# Shaping a minibinder for an aminoacyl-tRNA deacylase

The target, an aminoacyl-tRNA deacylase from Pseudogemmobacter: MAATRGTDQLTRAGIPFTLHPYDYDPGAEKIGIAAAAALSLDPHLALKSLMVEVDGKPACCVIPSDASLSMKKVAAAFGGKQAAMMLPAKAEKLTGYHTGGISPFGQRRAVPTGFEASVCGAEKVWINAGQRGLLLGIAPGDALAVTGGKAVALIA

The starting minibinder, 63 residues long: DEPTIKMYIKRIDGAFVVVIYFYENFLQNGGSRKSLLTLIRAIRRAIKVLEEFFKYLEERRKQ

Computed backbone of the complex, before any changes:
């Protein structure tokens, strides 16, 4: 059984989840879509975790792998005026994860977290567990509970 | 125990945030069949979380 800080957080909290290992392709242009394909998942329900800064403050956005962030919606969702993508090196340092394996769960320091509202009606979504080549399946409401996050409009 | 109960309450809250979102979506879409099905699924998930909490409380009471 694979253990990450993310899976440890869920296990300690008593949150049900499933684990889905896959062959990670470091050469893939769109890592989340490649992961969905490897697991035969709908890429709209295989979510990517993107670190952003809103008025210089870090936040985490969890959105479909086949979607892009709207920076205006991101800024509004976190109560700010301007949002931008966090640089990969900063995201790795802040979260304690590696690019391609960033999870909203078990991050080194908790940050405000938003989940794209339009997919929160699914029974299950797949989110990186905190390790390249590993997704976890979880109910959206449980993901909100664990992260203290919110269901918000985030995508273009 | 108290941390477990607090997490169940948060899970129930998360499930109902989703229900409320899709109820509003259902109204905005004029009650379309697709939006109704999505709302039903959200409600069923919320019921499942409530049932898990009830089961936990019943098992705890037996101890």
């Amino acid at each position: 059984m694979a253990a990450t800080r993310g899976t440890d957080q869920l296990t300690r909290a008593g949150i049900p989840f499933t684990l889905h290992p896959y062959d990670y392709d470091p050469g893939a242009e769109k890592i989340g879509i490649a992961a969905a394909a490897a697991l035969s998942l709908d890429p709209h329900l295989a979510l990517k975790s993107l670190m952003v800064e809103v008025d210089g403050k870090p936040a985490c956005c969890v959105i479909p792998s086949d979607a892009s962030l709207s920076m205006k919606k991101v800024a509004a969702a976190f109560g700010g005026k301007q949002a931008a993508m966090m640089l990969p090196a900063k995201a790795e340092k802040l979260t304690g994860y590696h690019t391609g394996g960033i999870s909203p769960f078990g991050q080194r320091r908790a940050v405000p977290t938003g989940f794209e509202a339009s997919v929160c009606g699914a029974e299950k979504v797949w989110i990186n567990a905190g390790q390249r080549g590993l997704l976890l399946g979880i109910a959206p409401g449980d993901a909100l509970a664990v992260t203290g996050g919110k269901a918000v409009a985030l995508i273009a | 125990d108290e941390p477990t109960i607090k997490m169940y309450i948060k899970r129930i809250d998360g499930a109902f945030v989703v229900v409320i979102y899709f109820y509003e979506n259902f109204l905005q879409n004029g009650g379309s069949r697709k939006s109704l099905l999505t709302l039903i699924r959200a409600i069923r998930r919320a019921i499942k979380v409530l049932e898990e909490f009830f089961k936990y409380l019943e098992e705890r009471r037996k101890q």

The site spans three stretches of the target: Ala13 to Pro16, Ala117 to Glu123, and Ala139 to Val146. The binder's first helix makes most of the starting contacts, while its second reaches target Ala139 and Asp142. All structures and outcomes here are model predictions, so experiments might show different effects on binding.

Each design is compared with the parent, meaning the best design so far.

## Around target Cys120 and Gly141

What happens when G14K and T38A are made together? Computed binding goes down. Binder Gly14 only grazes target Gly141 and Leu144, and binder Thr38 has no steady partner. The variant cannot be placed reliably on the target. Lysine may suit this uncharged patch poorly, but neither substitution is tested alone.

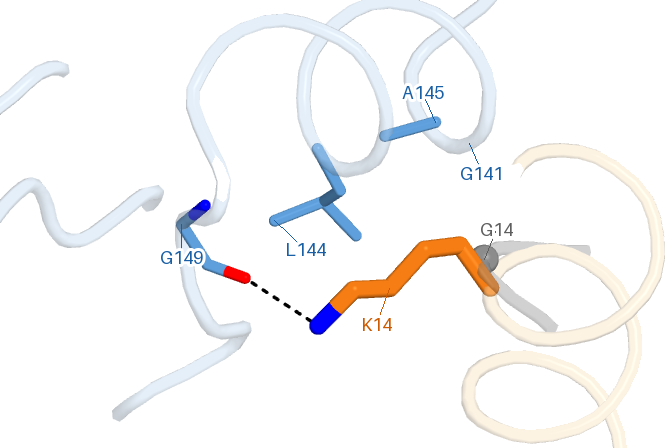
G14K near target Gly141, Leu144 and Ala145, with the old side chain gray, the new one orange and target residues blue. The close-ups each come from a single predicted structure, whose polar contacts are dashed; a bond that most other predictions lack is treated as absent in the text.

How does V18A fare? It scores below the parent. Binder Val18 rests against target Cys120, and with alanine the binding arrangement becomes uncertain. A lone methyl group probably supplies too little nonpolar surface.

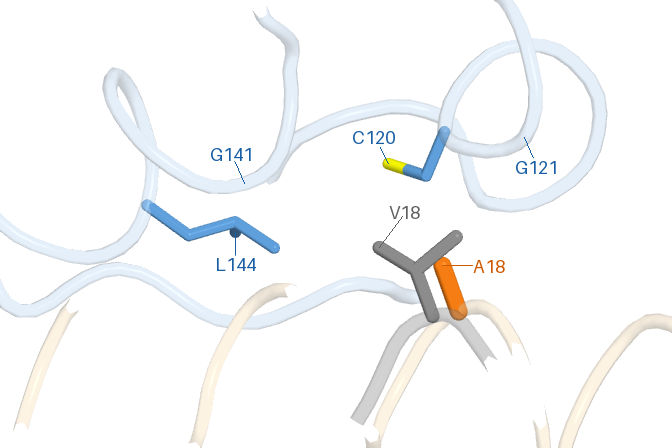
V18A beside target Cys120, Gly121, Gly141 and Leu144.

What does G14V do? It is predicted to be helpful and is carried forward. Where glycine offers almost no contact, valine sits against target Gly141, Leu144 and Ala145. Filling that space apparently outweighs two lost contacts, binder Arg11 with target Pro16 and binder Val18 with target Cys120.

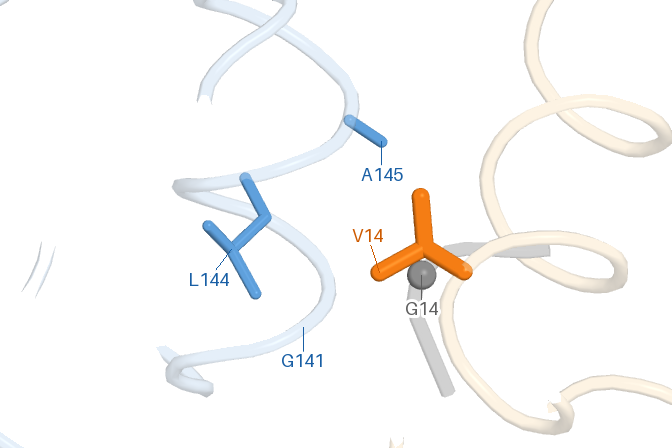
G14V beside target Gly141, Leu144 and Ala145.

What about R45Y, on the second helix? Computed binding goes up sharply, making this the parent. Arginine contacts target Ala139 and forms a salt bridge with Asp142. Tyrosine covers Ala139, Gly141 and Asp142, and hydrogen-bonds to both the backbone and side chain of Asp142. Glycine leaves the target backbone exposed, which likely suits a flat ring. Elsewhere, binder Thr38 gains contact with target Gly121, while binder Arg11 loses its packing against Asp142.

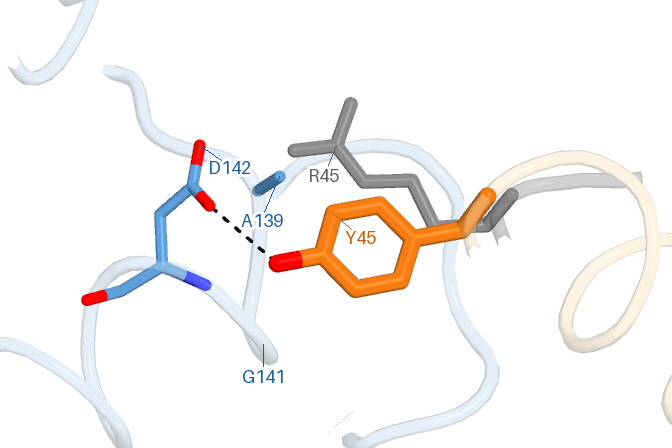
R45Y with target Ala139, Gly141 and Asp142.

What follows from F22H? The design scores far below the parent. Binder Phe22 lies against target Cys120 and Gly121, which histidine only brushes, and neighboring Tyr21 loses contact with target Ala117. The smaller, more polar ring seems to cover this patch poorly, and a new contact between binder Met7 and target Ala145 does not compensate.

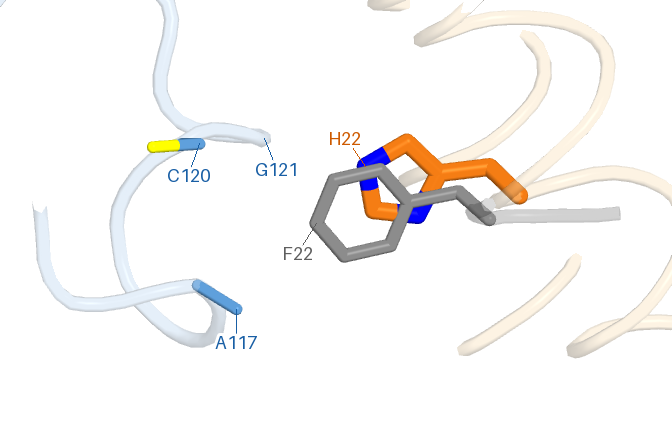
F22H with target Ala117, Cys120 and Gly121.

## Along the binder's first helix

How do V17N and, on the second helix, L37I affect the design? They are predicted to be harmless but bring no gain, so the parent stays. Neither position touches the target consistently, before or after. Binder Lys10 gains a hydrogen bond to the backbone of target Ala145, without evident benefit.

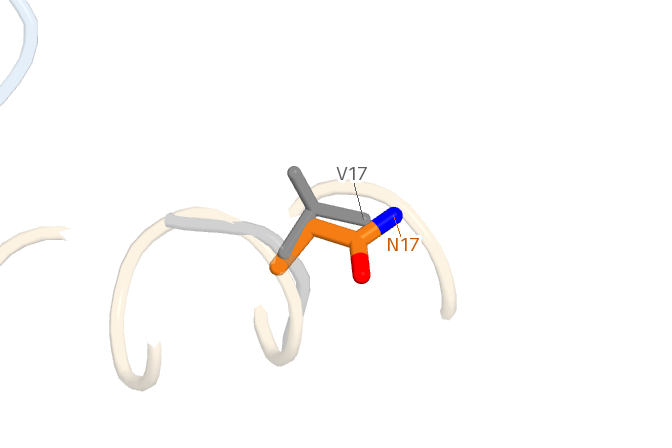
V17N, with no target residue close enough to be drawn.

Where does V14I lead? It is expected to hurt badly. Binder Val14 fits against target Gly141, Leu144 and Ala145, whereas isoleucine yields no dependable model of the complex. Since valine also scores above glycine, the space probably takes a small branched side chain and little more.

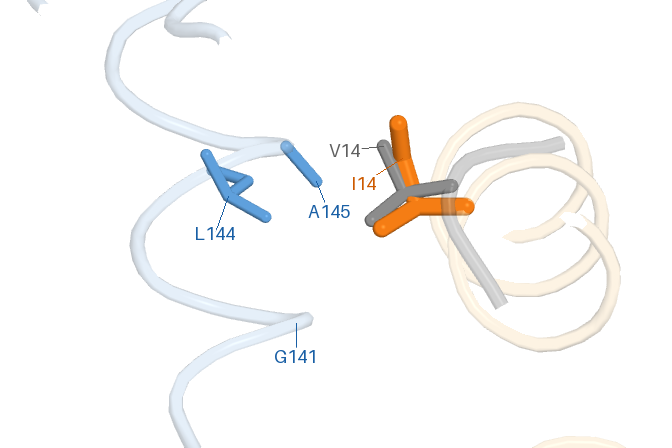
V14I beside target Gly141, Leu144 and Ala145.

What is the effect of K10L? Computed binding goes down steeply. Binder Lys10 leans on target Ala145, which leucine hardly reaches. Lysine's length or charge may matter, though this modest change in contact does not explain so large a drop.

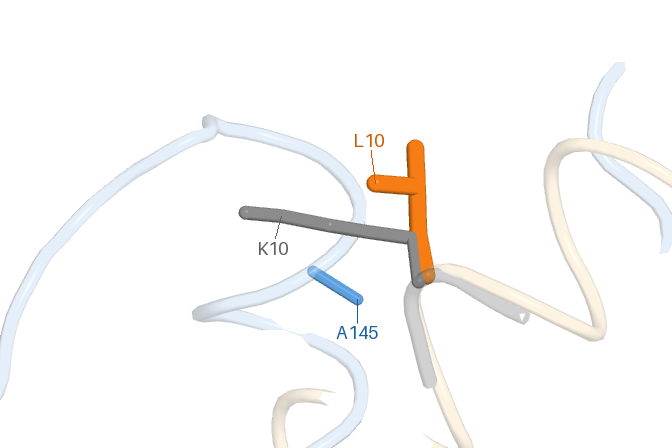
K10L next to target Ala145.

What does T4R do near the start of the helix? It is expected to help, and it joins the parent. Threonine has no lasting contact, while arginine lies against target Ala13 and Gly14. No salt bridge appears, so the benefit may come from its longer reach.

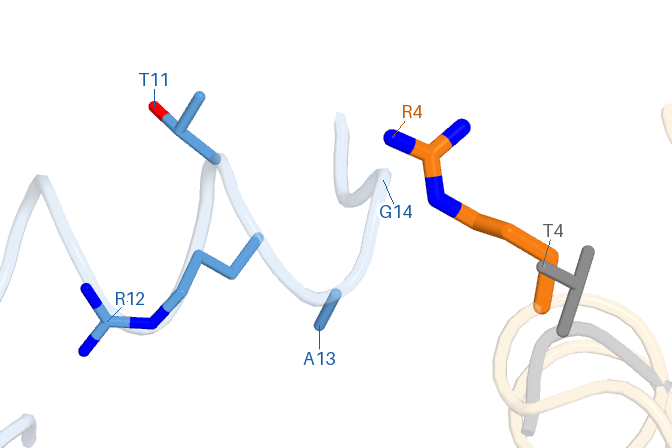
T4R near target Thr11, Arg12, Ala13 and Gly14.

How does Y21V compare? It scores far below the parent. Binder Tyr21 meets target Ala117, and valine loses that contact. Valine is probably too short to cross the gap, and its branching close to the backbone may also suit the helix less well.

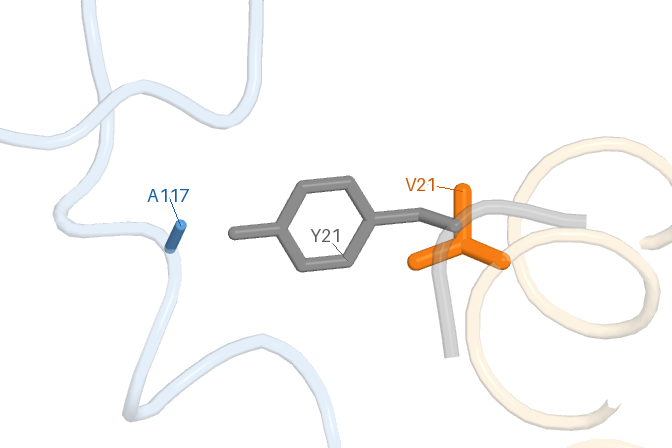
Y21V next to target Ala117.

And F22A, one position along? It is predicted to be very harmful. Alanine gives up the ring's contacts with target Cys120 and Gly121, and binder Tyr21 again parts from target Ala117. A new hydrogen bond from binder Arg4 to the backbone of target Arg12 does not offset this. Together with F22H, the result suggests that Phe22 also keeps its neighbor seated.

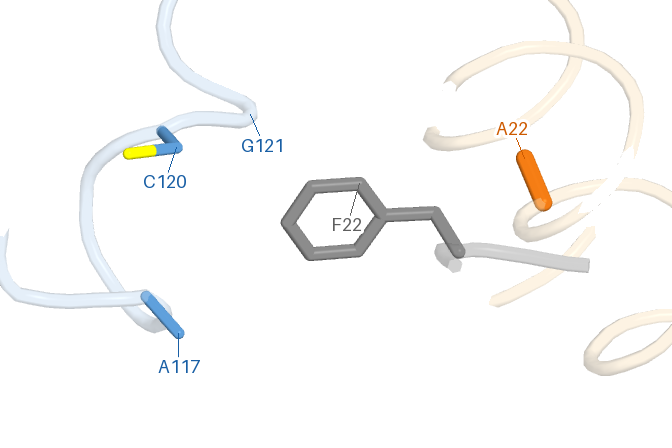
F22A with target Ala117, Cys120 and Gly121.

## The target's Glu123 loop and Ile15 patch

What comes of pairing R41S with K48R? Computed binding goes up, and both are carried forward. Binder Arg41 only skims target Gly121, whereas serine hydrogen-bonds to that residue's backbone and both touches and hydrogen-bonds to target Glu123. Binder Lys48 has no steady partner, while arginine there lightly touches target Glu123 and Ala139. Binder Arg44 also gains a salt bridge with Glu123. These polar links plausibly explain the gain, but neither substitution can take sole credit.

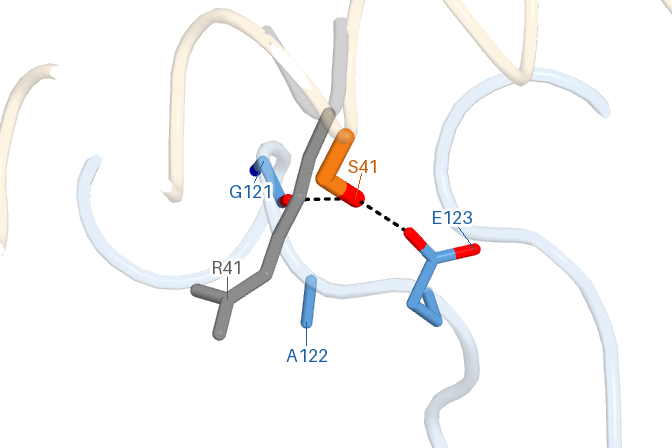
R41S beside target Gly121, Ala122 and Glu123.

How does the interface respond to M7W? Computed binding goes down a long way. Binder Met7 nestles among target Ala13, Ile15, Ala145 and Val146, bridging two stretches of the site. With tryptophan, the binder's placement is uncertain. A bulky, rigid ring probably cannot adapt to this nonpolar patch as flexible methionine does.

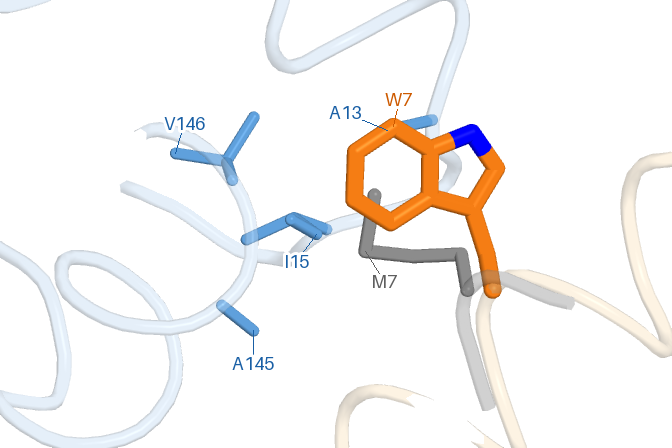
M7W among target Ala13, Ile15, Ala145 and Val146.

What if M7H comes with F22I? The pair is expected to hurt severely. In the parent, Met7 occupies that same patch and Phe22 covers target Cys120 and Gly121; the variant has no trustworthy bound structure. Histidine may be too polar, or isoleucine a poor substitute for a ring, but their effects cannot be separated.

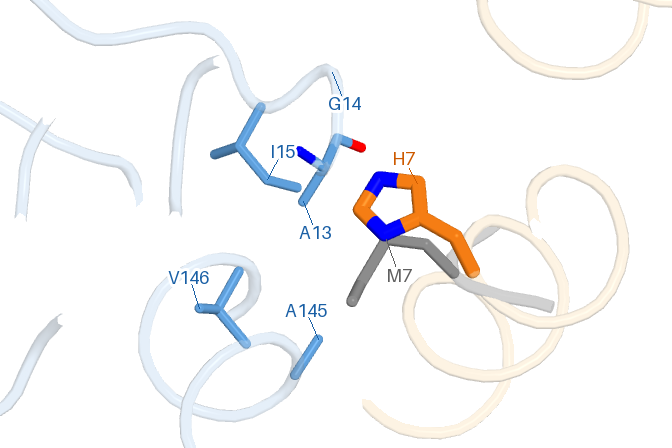
M7H laid onto the parent's pose, near target Ala13, Ile15, Ala145 and Val146.

## Around target Gly121 and Leu144

What do V18L and S41N do together? The design scores above the parent and replaces it. Binder Val18 makes only glancing contact with target Cys120 and Leu144, while leucine settles against Leu144. Binder Asn41 keeps serine's hydrogen bond to the backbone of target Gly121 and still touches Glu123, though it loses the hydrogen bond there. Better nonpolar packing is a plausible cause, but neither substitution is isolated.

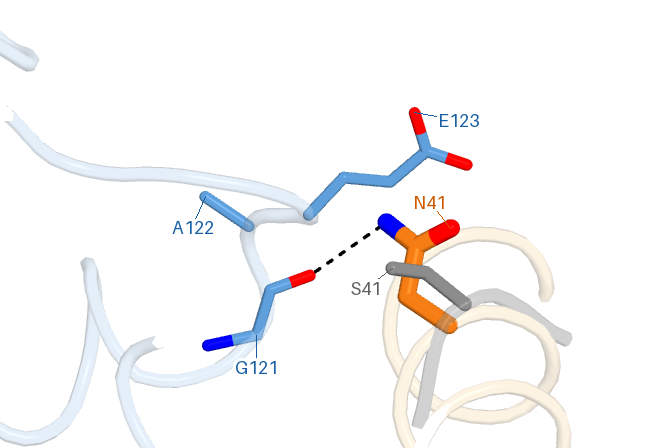
S41N beside target Gly121, Ala122 and Glu123.

How does L18D with F22W fare? The combination is predicted to be very harmful. The parent sets Leu18 against target Leu144 and Phe22 against target Cys120 and Gly121, but the variant cannot be positioned with confidence. Burying aspartate's charge is likely costly, and tryptophan may crowd the loop. Either or both could be responsible.

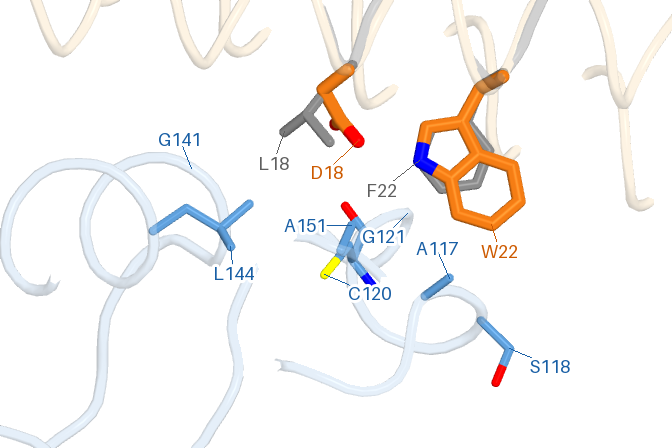
F22W and L18D laid onto the parent's pose, near target Ala117, Cys120, Gly121 and Leu144.

What happens with S35F and T38G? The design scores about level with the parent, which is retained. Binder position 35 has no regular contact as either serine or phenylalanine. Binder Thr38 rests on target Gly121, and glycine keeps only a trace of that contact, which suggests that it contributes little.

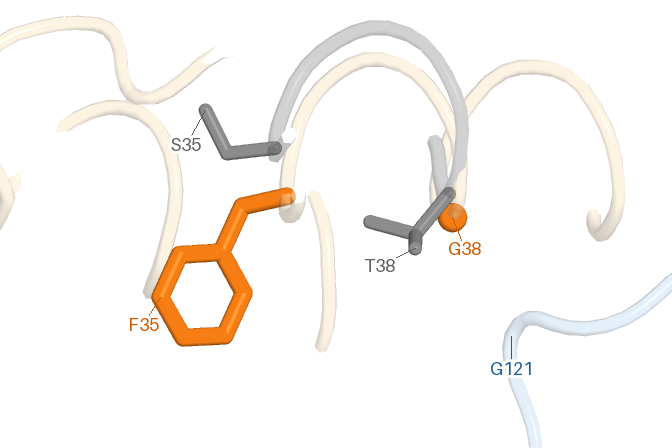
T38G and S35F, with target Gly121.

## The whole interface

The best design overall: DEPRIKMYIKRIDVAFVLVIYFYENFLQNGGSRKSLLTLINAIRYAIRVLEEFFKYLEERRKQ

It carries T4R, G14V, V18L, R41N, R45Y and K48R. It scores far above the starting design, and its interface is predicted with confidence.

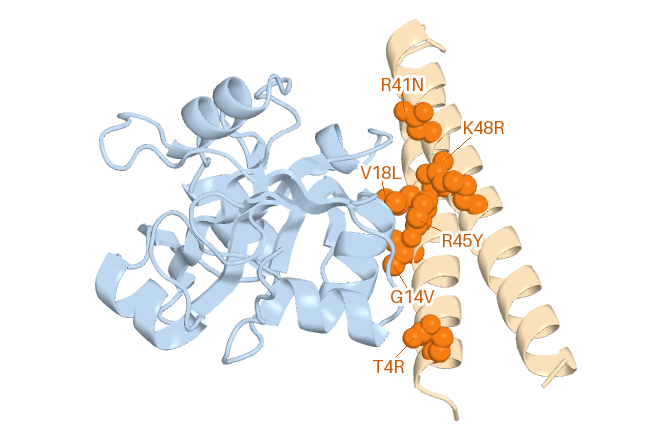
The final complex, with the target pale blue, the binder pale orange and side chains that differ from the start as orange spheres.

The predictions favor a first helix that lays well-sized, largely nonpolar side chains over a surface rich in alanine and glycine. That means flexible Met7, compact Val14, leucine at 18, and the rings of Tyr21 and Phe22. Long, basic side chains accompany them: Arg4 reaches target Ala13 and Gly14, lysine is preferred to leucine at 10, and Arg11, never varied, forms a salt bridge with target Asp142.

On the second helix, the predictions strongly favor Tyr45, which combines close packing with hydrogen bonds to target Asp142. A small polar residue at binder position 41 can hydrogen-bond to the backbone of target Gly121, although its benefit is seen only alongside other substitutions.

The changes to avoid, by these predictions, are extra bulk beyond methionine at 7 or valine at 14, smaller side chains at 18, 21 or 22, and probably a charge at 14 or 18. Binder positions 17, 35 and 37 lie off the interface and appear to tolerate the substitutions tried.